Biochemist: A glutamate sits among leucines on a helix of our target, a PqqD family protein from Ignicoccus. The binder is an antibody Fv.

Target: MLRAEGEVIRVEGNKALLRKGKRKFEMGLGALLLWEAFKEGATVEEVRAQIIALTGMSRDEAERIVHEFVSIGMKSGLIVAPSP

Starting design: VH: EVQLQESGPSLVKPSQTLSLTCSVTGDSIGIGFFSWIRKFPGNKLEYMGYIEEDGSPNYHPSLKSRISITRDTSKNQYYLQLNSVTTEDTATYYCASDNLRVWGAGTTVTVSS VL: DIVLTQSPATLSVTPGDSVSLSCRASQSVGFVLHWYQQKSHESPRLLIKYLLFRASGIPSRFSGSGSGTDFTLSINSVETEDFGMYFCQQRLSAPWTFGGGTKLEIK

A model of the two together, with the target as the first chain:
Amino acid sequence: MLRAEGEVIRVEGNKALLRKGKRKFEMGLGALLLWEAFKEGATVEEVRAQIIALTGMSRDEAERIVHEFVSIGMKSGLIVAPSP
Amino acid sequence: EVQLQESGPSLVKPSQTLSLTCSVTGDSIGIGFFSWIRKFPGNKLEYMGYIEEDGSPNYHPSLKSRISITRDTSKNQYYLQLNSVTTEDTATYYCASDNLRVWGAGTTVTVSS
Amino acid sequence: DIVLTQSPATLSVTPGDSVSLSCRASQSVGFVLHWYQQKSHESPRLLIKYLLFRASGIPSRFSGSGSGTDFTLSINSVETEDFGMYFCQQRLSAPWTFGGGTKLEIK
């Protein structure tokens, strides 16, 4: 189970501004959608299913996109694994 | 948890300035942004504006000439001033934070002679 | 300004019914569309953020759908606590605007 951390400051045009503590981030609306899908906690499988249902993309495309987003998010701290 | 409460007069005369305070408890409010929203008779909602964490305000264009949103971080308070009010400013006023996830209880302000 | 038109203005139902509330935008708002509930004598309460995502503590009988300009809030098996006003809001383009609301009332 993974969880998104941080807050959305606002959406400007085709991008979103987020913060976590004093750090600020800019992301596209697609990434914002993925981030929000994890906000209350979710598995990669659950988010992949939501993305397929929303967009109609293939399972392989959804898996690649979600894994890439999670990898980047965990490195930046916007996506976290649960504490013990 | 974060809680918000509006306070100020319930009756204001036309041409006067409406001044409201939003008191915040449960966390420091120096991070994020804080909004004022009002609800008119007839259930119409209007987003009035917000103040950013650096103190920069942003206002609805129709209100820009008469609105001021400010804060005092040492008191954990945000403020609304609306100048030159008319009876059309009669509404319930709400403060809110966290992209409108957390709302105050609201305070009803009547503008009347 | 982006105008959000909600319909119907009033929806009268019996508890246990399933209902859909409509919000139509005058121009595309993408998925940056939120839903709020306001019961009598209460503050608005965030239900659904970004088209799809229930806010914390919101029952699963609430769901959002749609795209671009046409949006729907669905309530499966309405409960007595669900009666009140429902508003949509867009936050893609300033000034951020609300719809006119739909009143959900007991039949």

Structural biologist: That is Glu36, beside Leu29, Leu32 and Leu33. The light chain (LC) covers this helix, while the heavy chain (HC) faces strands bearing Ile9, Arg10 and Arg19. Numbering runs sequentially along each chain, and residues without HC or LC belong to the target. Every structure and change in binding here is computed, not measured.

Biochemist: HC Phe33, in CDR-H1, rests against Ile9. What is your best estimate for HC p.Phe33Leu: does it strengthen, weaken or preserve binding?

Structural biologist: It strengthens binding, by this estimate, and becomes the current lead. The leucine keeps Ile9 and also reaches Arg10, so a smaller, flexible hydrophobe may fit this strand better.

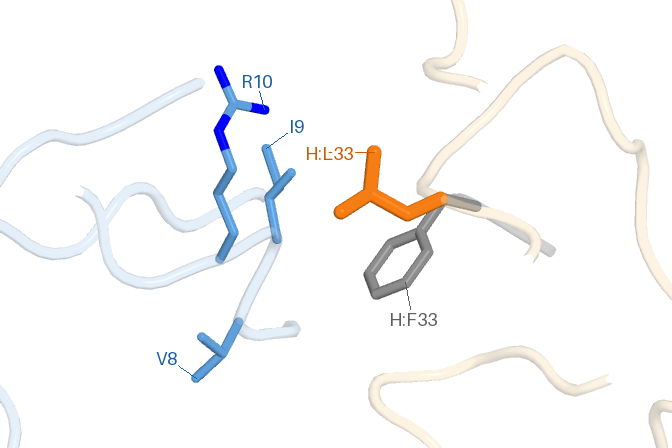
HC p.Phe33Leu beside Val8, Ile9 and Arg10, with the old side chain gray, the new one orange and target residues blue. Dashes in these pictures mark polar contacts in a single prediction; only those that persist from model to model count as bonds in the text.

Biochemist: HC Ile31 leans on Arg19, which HC Gly32 grazes. LC Phe31 contacts Leu29 and Leu33, and LC Phe53 contacts Leu33, Glu36 and Ala37. If I introduce HC p.Ile31Leu + p.Gly32Asn with LC p.Phe31Leu + p.Phe53Tyr, does predicted binding go down?

Structural biologist: Yes, it drops. No reliable pose emerges. Disturbed packing on the helix is plausible, but no single edit can be blamed.

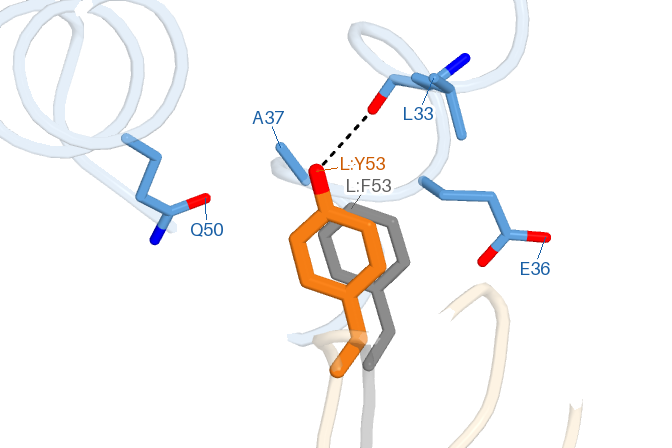
LC p.Phe53Tyr with Leu33, Glu36, Ala37 and Gln50.

Biochemist: LC Lys49, a framework residue, lies against Glu36 and forms a salt bridge with it. Would LC p.Lys49Glu be a gain or a loss?

Structural biologist: A large predicted loss, with no trustworthy placement of the binder. Reversing the charge probably turns attraction to Glu36 into repulsion.

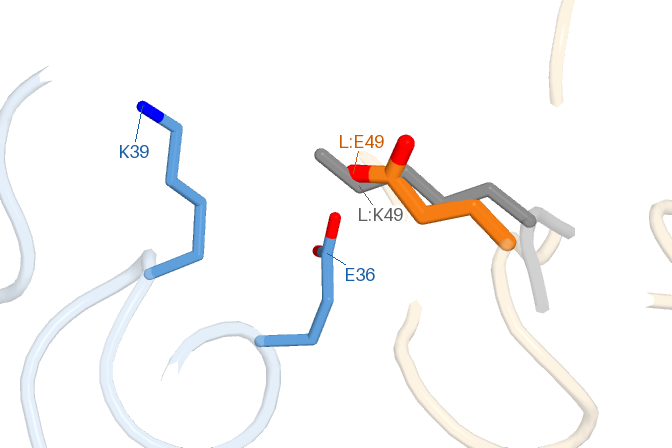
LC p.Lys49Glu with Glu36 and Lys39.

Biochemist: Back to HC Ile31, lying against Arg19. Predict the direction in which HC p.Ile31Glu shifts affinity.

Structural biologist: Neither direction; affinity is likely about unchanged, and the current lead stays. The glutamate only brushes Arg19, forming no salt bridge. Opposite charges presumably need the right geometry to pay off.

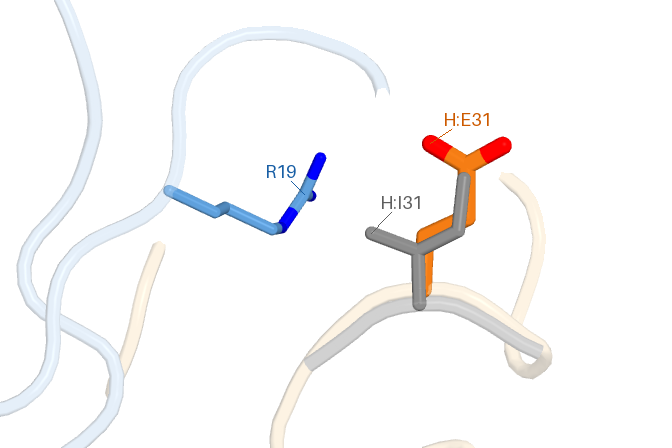
HC p.Ile31Glu with Arg19.

Biochemist: LC Tyr50, in CDR-L2, contacts Val11, Leu32 and Glu36. In the model, does LC p.Tyr50Asp tighten or loosen the complex?

Structural biologist: It loosens the modelled complex greatly, leaving no dependable pose. Aspartate probably forfeits the ring's packing while bringing negative charge near Glu36.

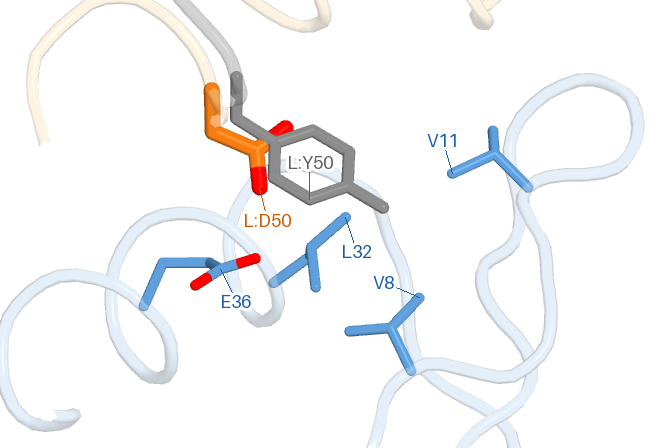
LC p.Tyr50Asp with Val8, Val11, Leu32 and Glu36.

Biochemist: Identify the impact of LC p.Tyr50Ile, which puts an uncharged hydrophobe in place of that same ring.

Structural biologist: Predicted binding strength decreases sharply, again without a settled pose. So charge cannot be the whole explanation. The tyrosine's broad, flat shape seems to matter for spanning strand and helix.

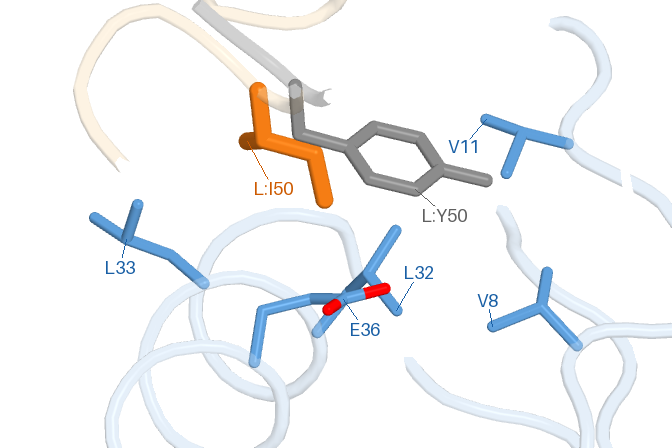
LC p.Tyr50Ile with Val8, Val11, Leu32, Leu33 and Glu36.

Biochemist: LC Gly30 in CDR-L1 and LC Ser93 in CDR-L3 make no lasting target contact. What is your estimate for LC p.Gly30Ser + p.Ser93Asp?

Structural biologist: Binding strengthens, by this estimate, and both edits enter the current lead. The new serine just grazes Leu29 and the aspartate makes no stable contact, so the contacts hardly explain the gain.

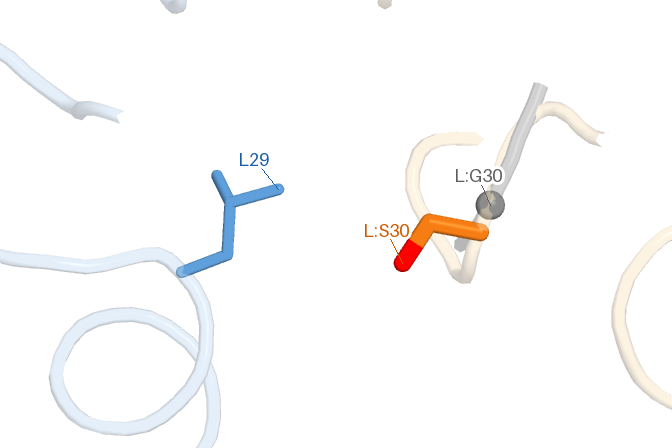
LC p.Gly30Ser with Leu29.

Biochemist: HC Gly30 has no regular partner, HC Gly32 grazes Arg19, and HC Glu53 in CDR-H2 pairs with Arg19 and Lys24. LC Leu92 skims Val11, Gly13 and Leu29. With HC p.Gly30Ser + p.Gly32Asp + p.Glu53Asp and LC p.Leu92Tyr, does binding go down?

Structural biologist: No, it goes up in the prediction, and this candidate becomes the current lead. HC Ser30 hydrogen-bonds to Arg19, while HC Asp32 forms a salt bridge with it and lies against Ile9. HC Asp53 keeps only Lys24, and HC Ile31 leaves Arg19. LC Tyr92 hydrogen-bonds to Asn14, in a target loop, and rests on Leu29. The new polar contacts probably help, though this candidate cannot divide the credit.

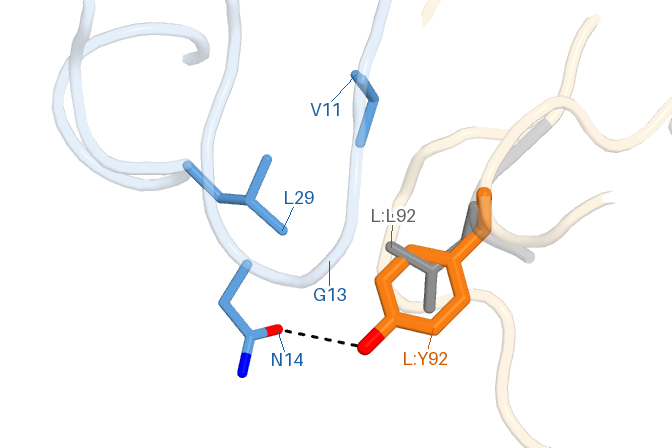
LC p.Leu92Tyr with Val11, Gly13, Asn14 and Leu29.

Biochemist: HC Leu100, in CDR-H3, has no consistent contact with the target. Is HC p.Leu100Pro a gain or a loss?

Structural biologist: A predicted gain, so it joins the current lead. Proline makes no lasting contact either, but HC Asn99 now rests against Glu7, and HC Asp98 no longer sits near that like charge. HC Asp53 loses Lys24, and LC Lys49 loses its packing on Glu36 but keeps the salt bridge. Proline may hold the loop in a more suitable shape.

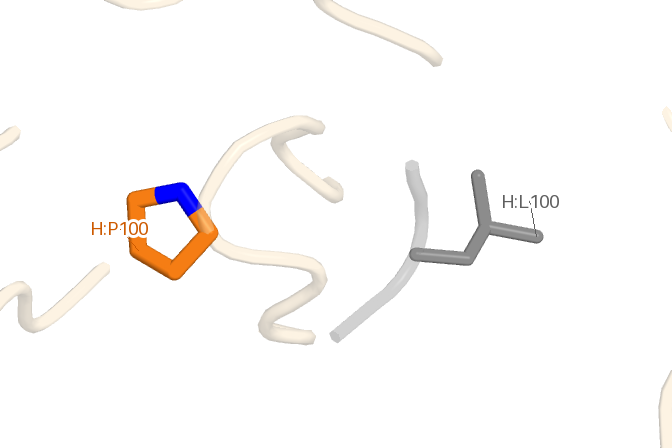
HC p.Leu100Pro, with the old binder laid onto the new pose and no target residue close enough to draw.

Biochemist: HC Ser30 now only brushes Arg19. Which way does HC p.Ser30Thr shift affinity?

Structural biologist: Downward; affinity likely drops. Threonine finds no steady partner, HC Asp32 loses its salt bridge to Arg19, and both it and HC Leu33 lose Ile9. HC Asp53 bridges to Arg19 and Lys24, and the HC Ile31 backbone hydrogen-bonds to Arg19, apparently without compensating. The added methyl may displace CDR-H1.

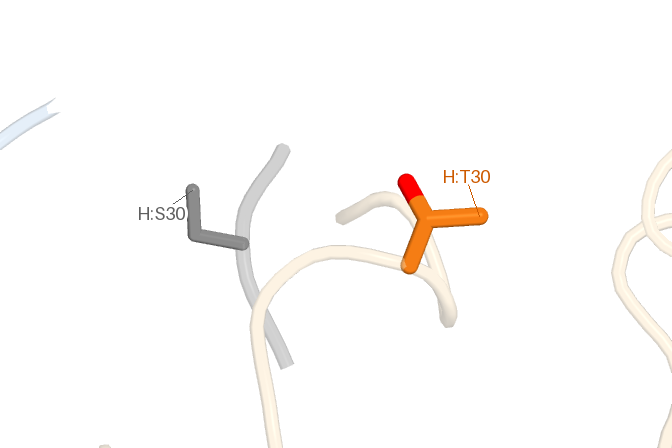
HC p.Ser30Thr, with the old binder laid onto the new pose and no target residue within drawing range.

Biochemist: HC Ser30 grazes Arg19, HC Leu33 contacts Ile9, and HC Glu52 pairs with Arg10. LC Tyr50 now touches Val8, Leu32 and Glu36. Does HC p.Ser30Asp + p.Leu33Phe + p.Glu52Gly with LC p.Tyr50His tighten or loosen the complex?

Structural biologist: It loosens the modelled complex severely, and no credible pose remains. Losing the Arg10 salt bridge and the tyrosine are both plausible causes, but they cannot be separated from the other edits.

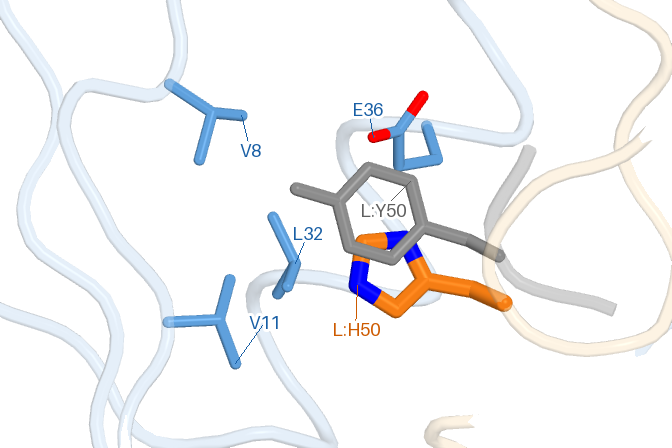
LC p.Tyr50His with Val8, Val11, Leu32 and Glu36.

Biochemist: LC Phe31 covers Leu29, Leu32 and Leu33, and LC Tyr50 shares Leu32 with it. Identify the impact of LC p.Phe31Gly + p.Tyr50Asn.

Structural biologist: Computed binding strength falls steeply, and the binder's position is uncertain. Removing both rings presumably leaves the helix's leucines poorly covered.

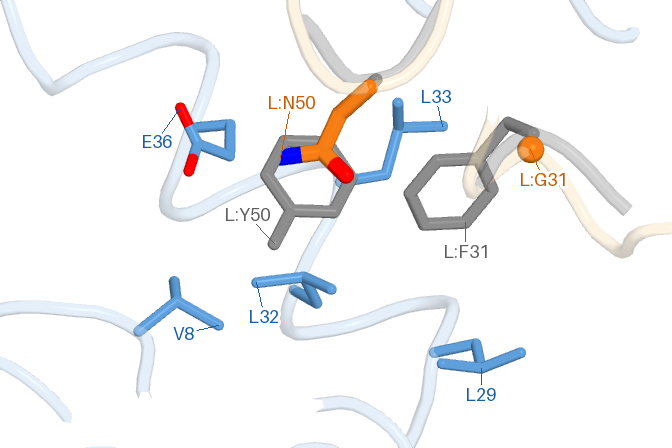
LC p.Phe31Gly + p.Tyr50Asn, laid onto the earlier design's pose, with Val8, Leu29, Leu32, Leu33 and Glu36.

Biochemist: HC Glu52 pairs with Arg10, and LC Tyr50 spans Val8, Leu32 and Glu36. LC Val32 rests on Val11, which LC Arg91 grazes. Your estimate for HC p.Glu52Gln with LC p.Val32Asn + p.Tyr50His + p.Arg91Tyr?

Structural biologist: It weakens binding greatly, by this estimate, with no reliable pose. Neutralizing Arg10's partner and placing polar groups against hydrophobic residues could each contribute.

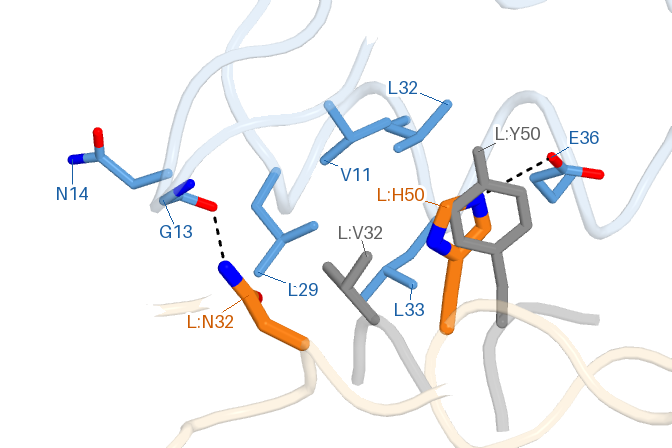
LC p.Val32Asn + p.Tyr50His with Val11, Asn14, Leu29, Leu32, Leu33 and Glu36.

Biochemist: HC Asp32 contacts Ile9 and forms a salt bridge with Arg19. If I introduce HC p.Asp32Gly, restoring the starting residue, does binding go down?

Structural biologist: Yes, predicted binding drops a long way. Glycine merely skims Glu7, and although HC Asp53 picks up Arg19, that seems a poor substitute. This edit isolates the aspartate, suggesting that the current lead depends on its charge and packing.

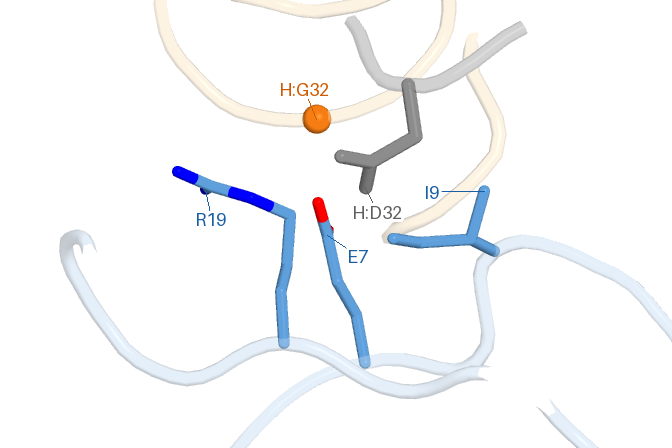
HC p.Asp32Gly with Glu7, Ile9 and Arg19.

Biochemist: HC Asp98 grazes Ile9, and HC Arg101 has no stable contact. LC Ser30 brushes Leu29, and LC Phe31 covers the helix's leucines. Is HC p.Asp98Glu + p.Arg101Pro with LC p.Ser30Arg + p.Phe31Ile a gain or a loss?

Structural biologist: Neither one, in the prediction, so the current lead stays. LC Arg30 hydrogen-bonds to Asn14 and lies on Leu29, while LC Ile31 keeps Leu29 and Leu33 but loses Leu32. Neither new HC residue holds a contact, and HC Leu33 trades Ile9 for Arg10. Gains and losses may cancel.

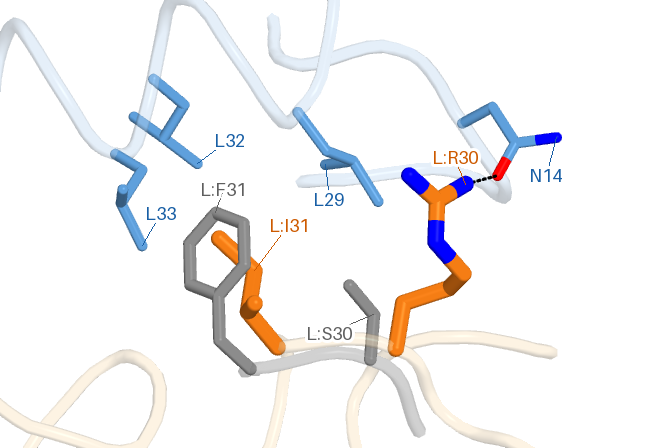
LC p.Ser30Arg + p.Phe31Ile with Asn14, Leu29, Leu32 and Leu33.

Biochemist: LC Leu52 rests on Leu54, in a target helix, and HC Arg101 has no steady partner. Predict the direction for HC p.Arg101Tyr with LC p.Leu52Val.

Structural biologist: Neither direction; affinity is likely about the same, and neither edit is kept. Valine still reaches Leu54, so a smaller hydrophobe seems adequate, and the tyrosine only brushes Val8. HC Asp53 regains Lys24, while HC Leu33 loses Ile9.

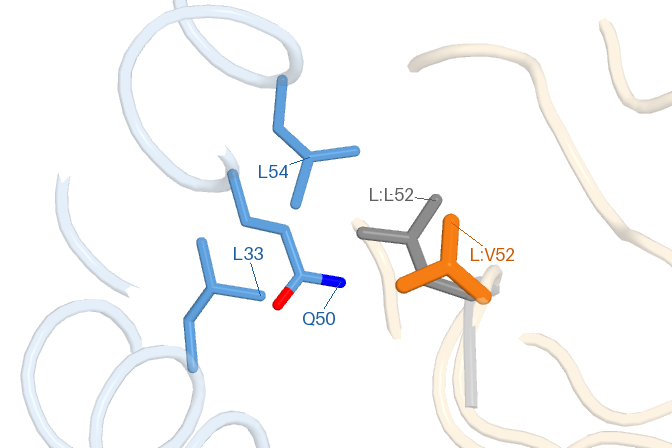
LC p.Leu52Val with Leu33, Gln50 and Leu54.

Biochemist: HC Tyr50 lies against Arg10, which pairs with HC Glu52. LC Leu51 grazes Leu54, and LC Arg91 grazes Val11. Does HC p.Tyr50Glu + p.Glu52Arg with LC p.Leu51Trp + p.Arg91Ala tighten or loosen the complex?

Structural biologist: It loosens the modelled complex greatly. HC Glu50 makes no lasting contact, and HC Arg52 pairs with Glu12 but sits near the like-charged Arg10. LC Trp51 gains packing on Leu33 and Leu54, and LC Ala91 still grazes Val11. CDR-H1 gains contacts with Arg19 and Arg10 but loses Ile9. Replacing Arg10's ring and acidic partner probably contributes, though no edit is isolated.

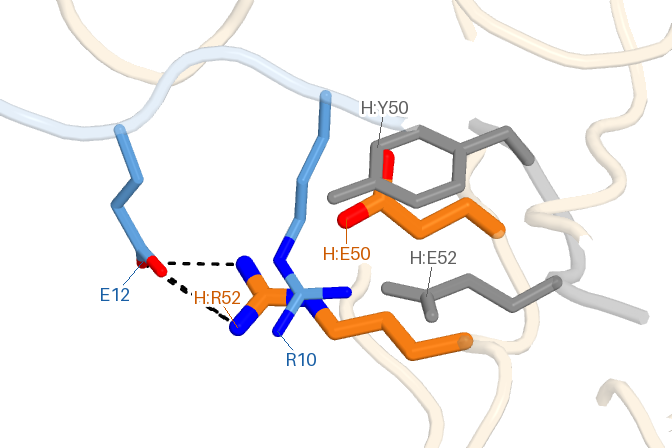
HC p.Tyr50Glu + p.Glu52Arg with Arg10 and Glu12.

Biochemist: Which candidate is best overall?

Structural biologist: The current lead, carrying HC p.Gly30Ser + p.Gly32Asp + p.Phe33Leu + p.Glu53Asp + p.Leu100Pro and LC p.Gly30Ser + p.Leu92Tyr + p.Ser93Asp. It is predicted to bind far better than the starting design, with a confidently modelled interface.

Final design: VH: EVQLQESGPSLVKPSQTLSLTCSVTGDSISIDLFSWIRKFPGNKLEYMGYIEDDGSPNYHPSLKSRISITRDTSKNQYYLQLNSVTTEDTATYYCASDNPRVWGAGTTVTVSS VL: DIVLTQSPATLSVTPGDSVSLSCRASQSVSFVLHWYQQKSHESPRLLIKYLLFRASGIPSRFSGSGSGTDFTLSINSVETEDFGMYFCQQRYDAPWTFGGGTKLEIK

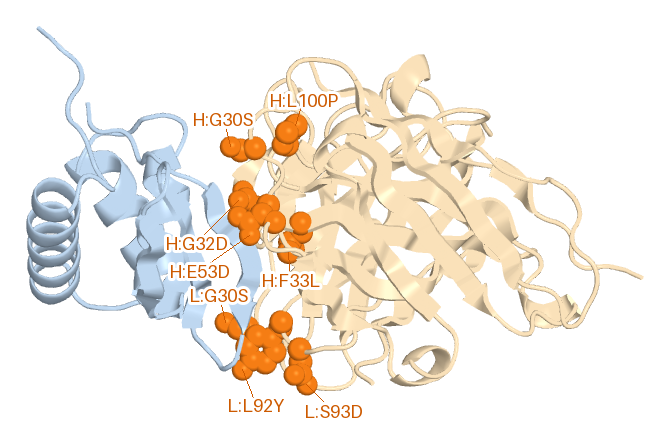
The whole final complex, with the target pale blue, the binder pale orange and side chains that differ from the start as orange spheres.

Biochemist: So what does this target want from a binder?

Structural biologist: On the helical side, the predictions favor lysine at LC 49 for Glu36 and tyrosine at LC 50 against Val8, Leu32 and Glu36. Hydrophobes at LC 31, 32, 52 and 53 complete the packing, with apparent latitude at 31 and 52. LC Tyr92 reaches Asn14 and Leu29, though it is never tested alone.

On the strands, they favor aspartate at HC 32 for Arg19 and leucine at HC 33 for Ile9. Arg10 is held by HC Glu52, HC Tyr50 and LC Trp96, although the evidence there comes only from combined edits, and the tryptophan is never varied. HC Asn99 hydrogen-bonds to the Val8 backbone, with proline favored beside it at HC 100.

The predictions argue against acids facing Glu36, replacing LC Tyr50, threonine at HC 30, and removing the acidic partners of Arg19 and, less certainly, Arg10.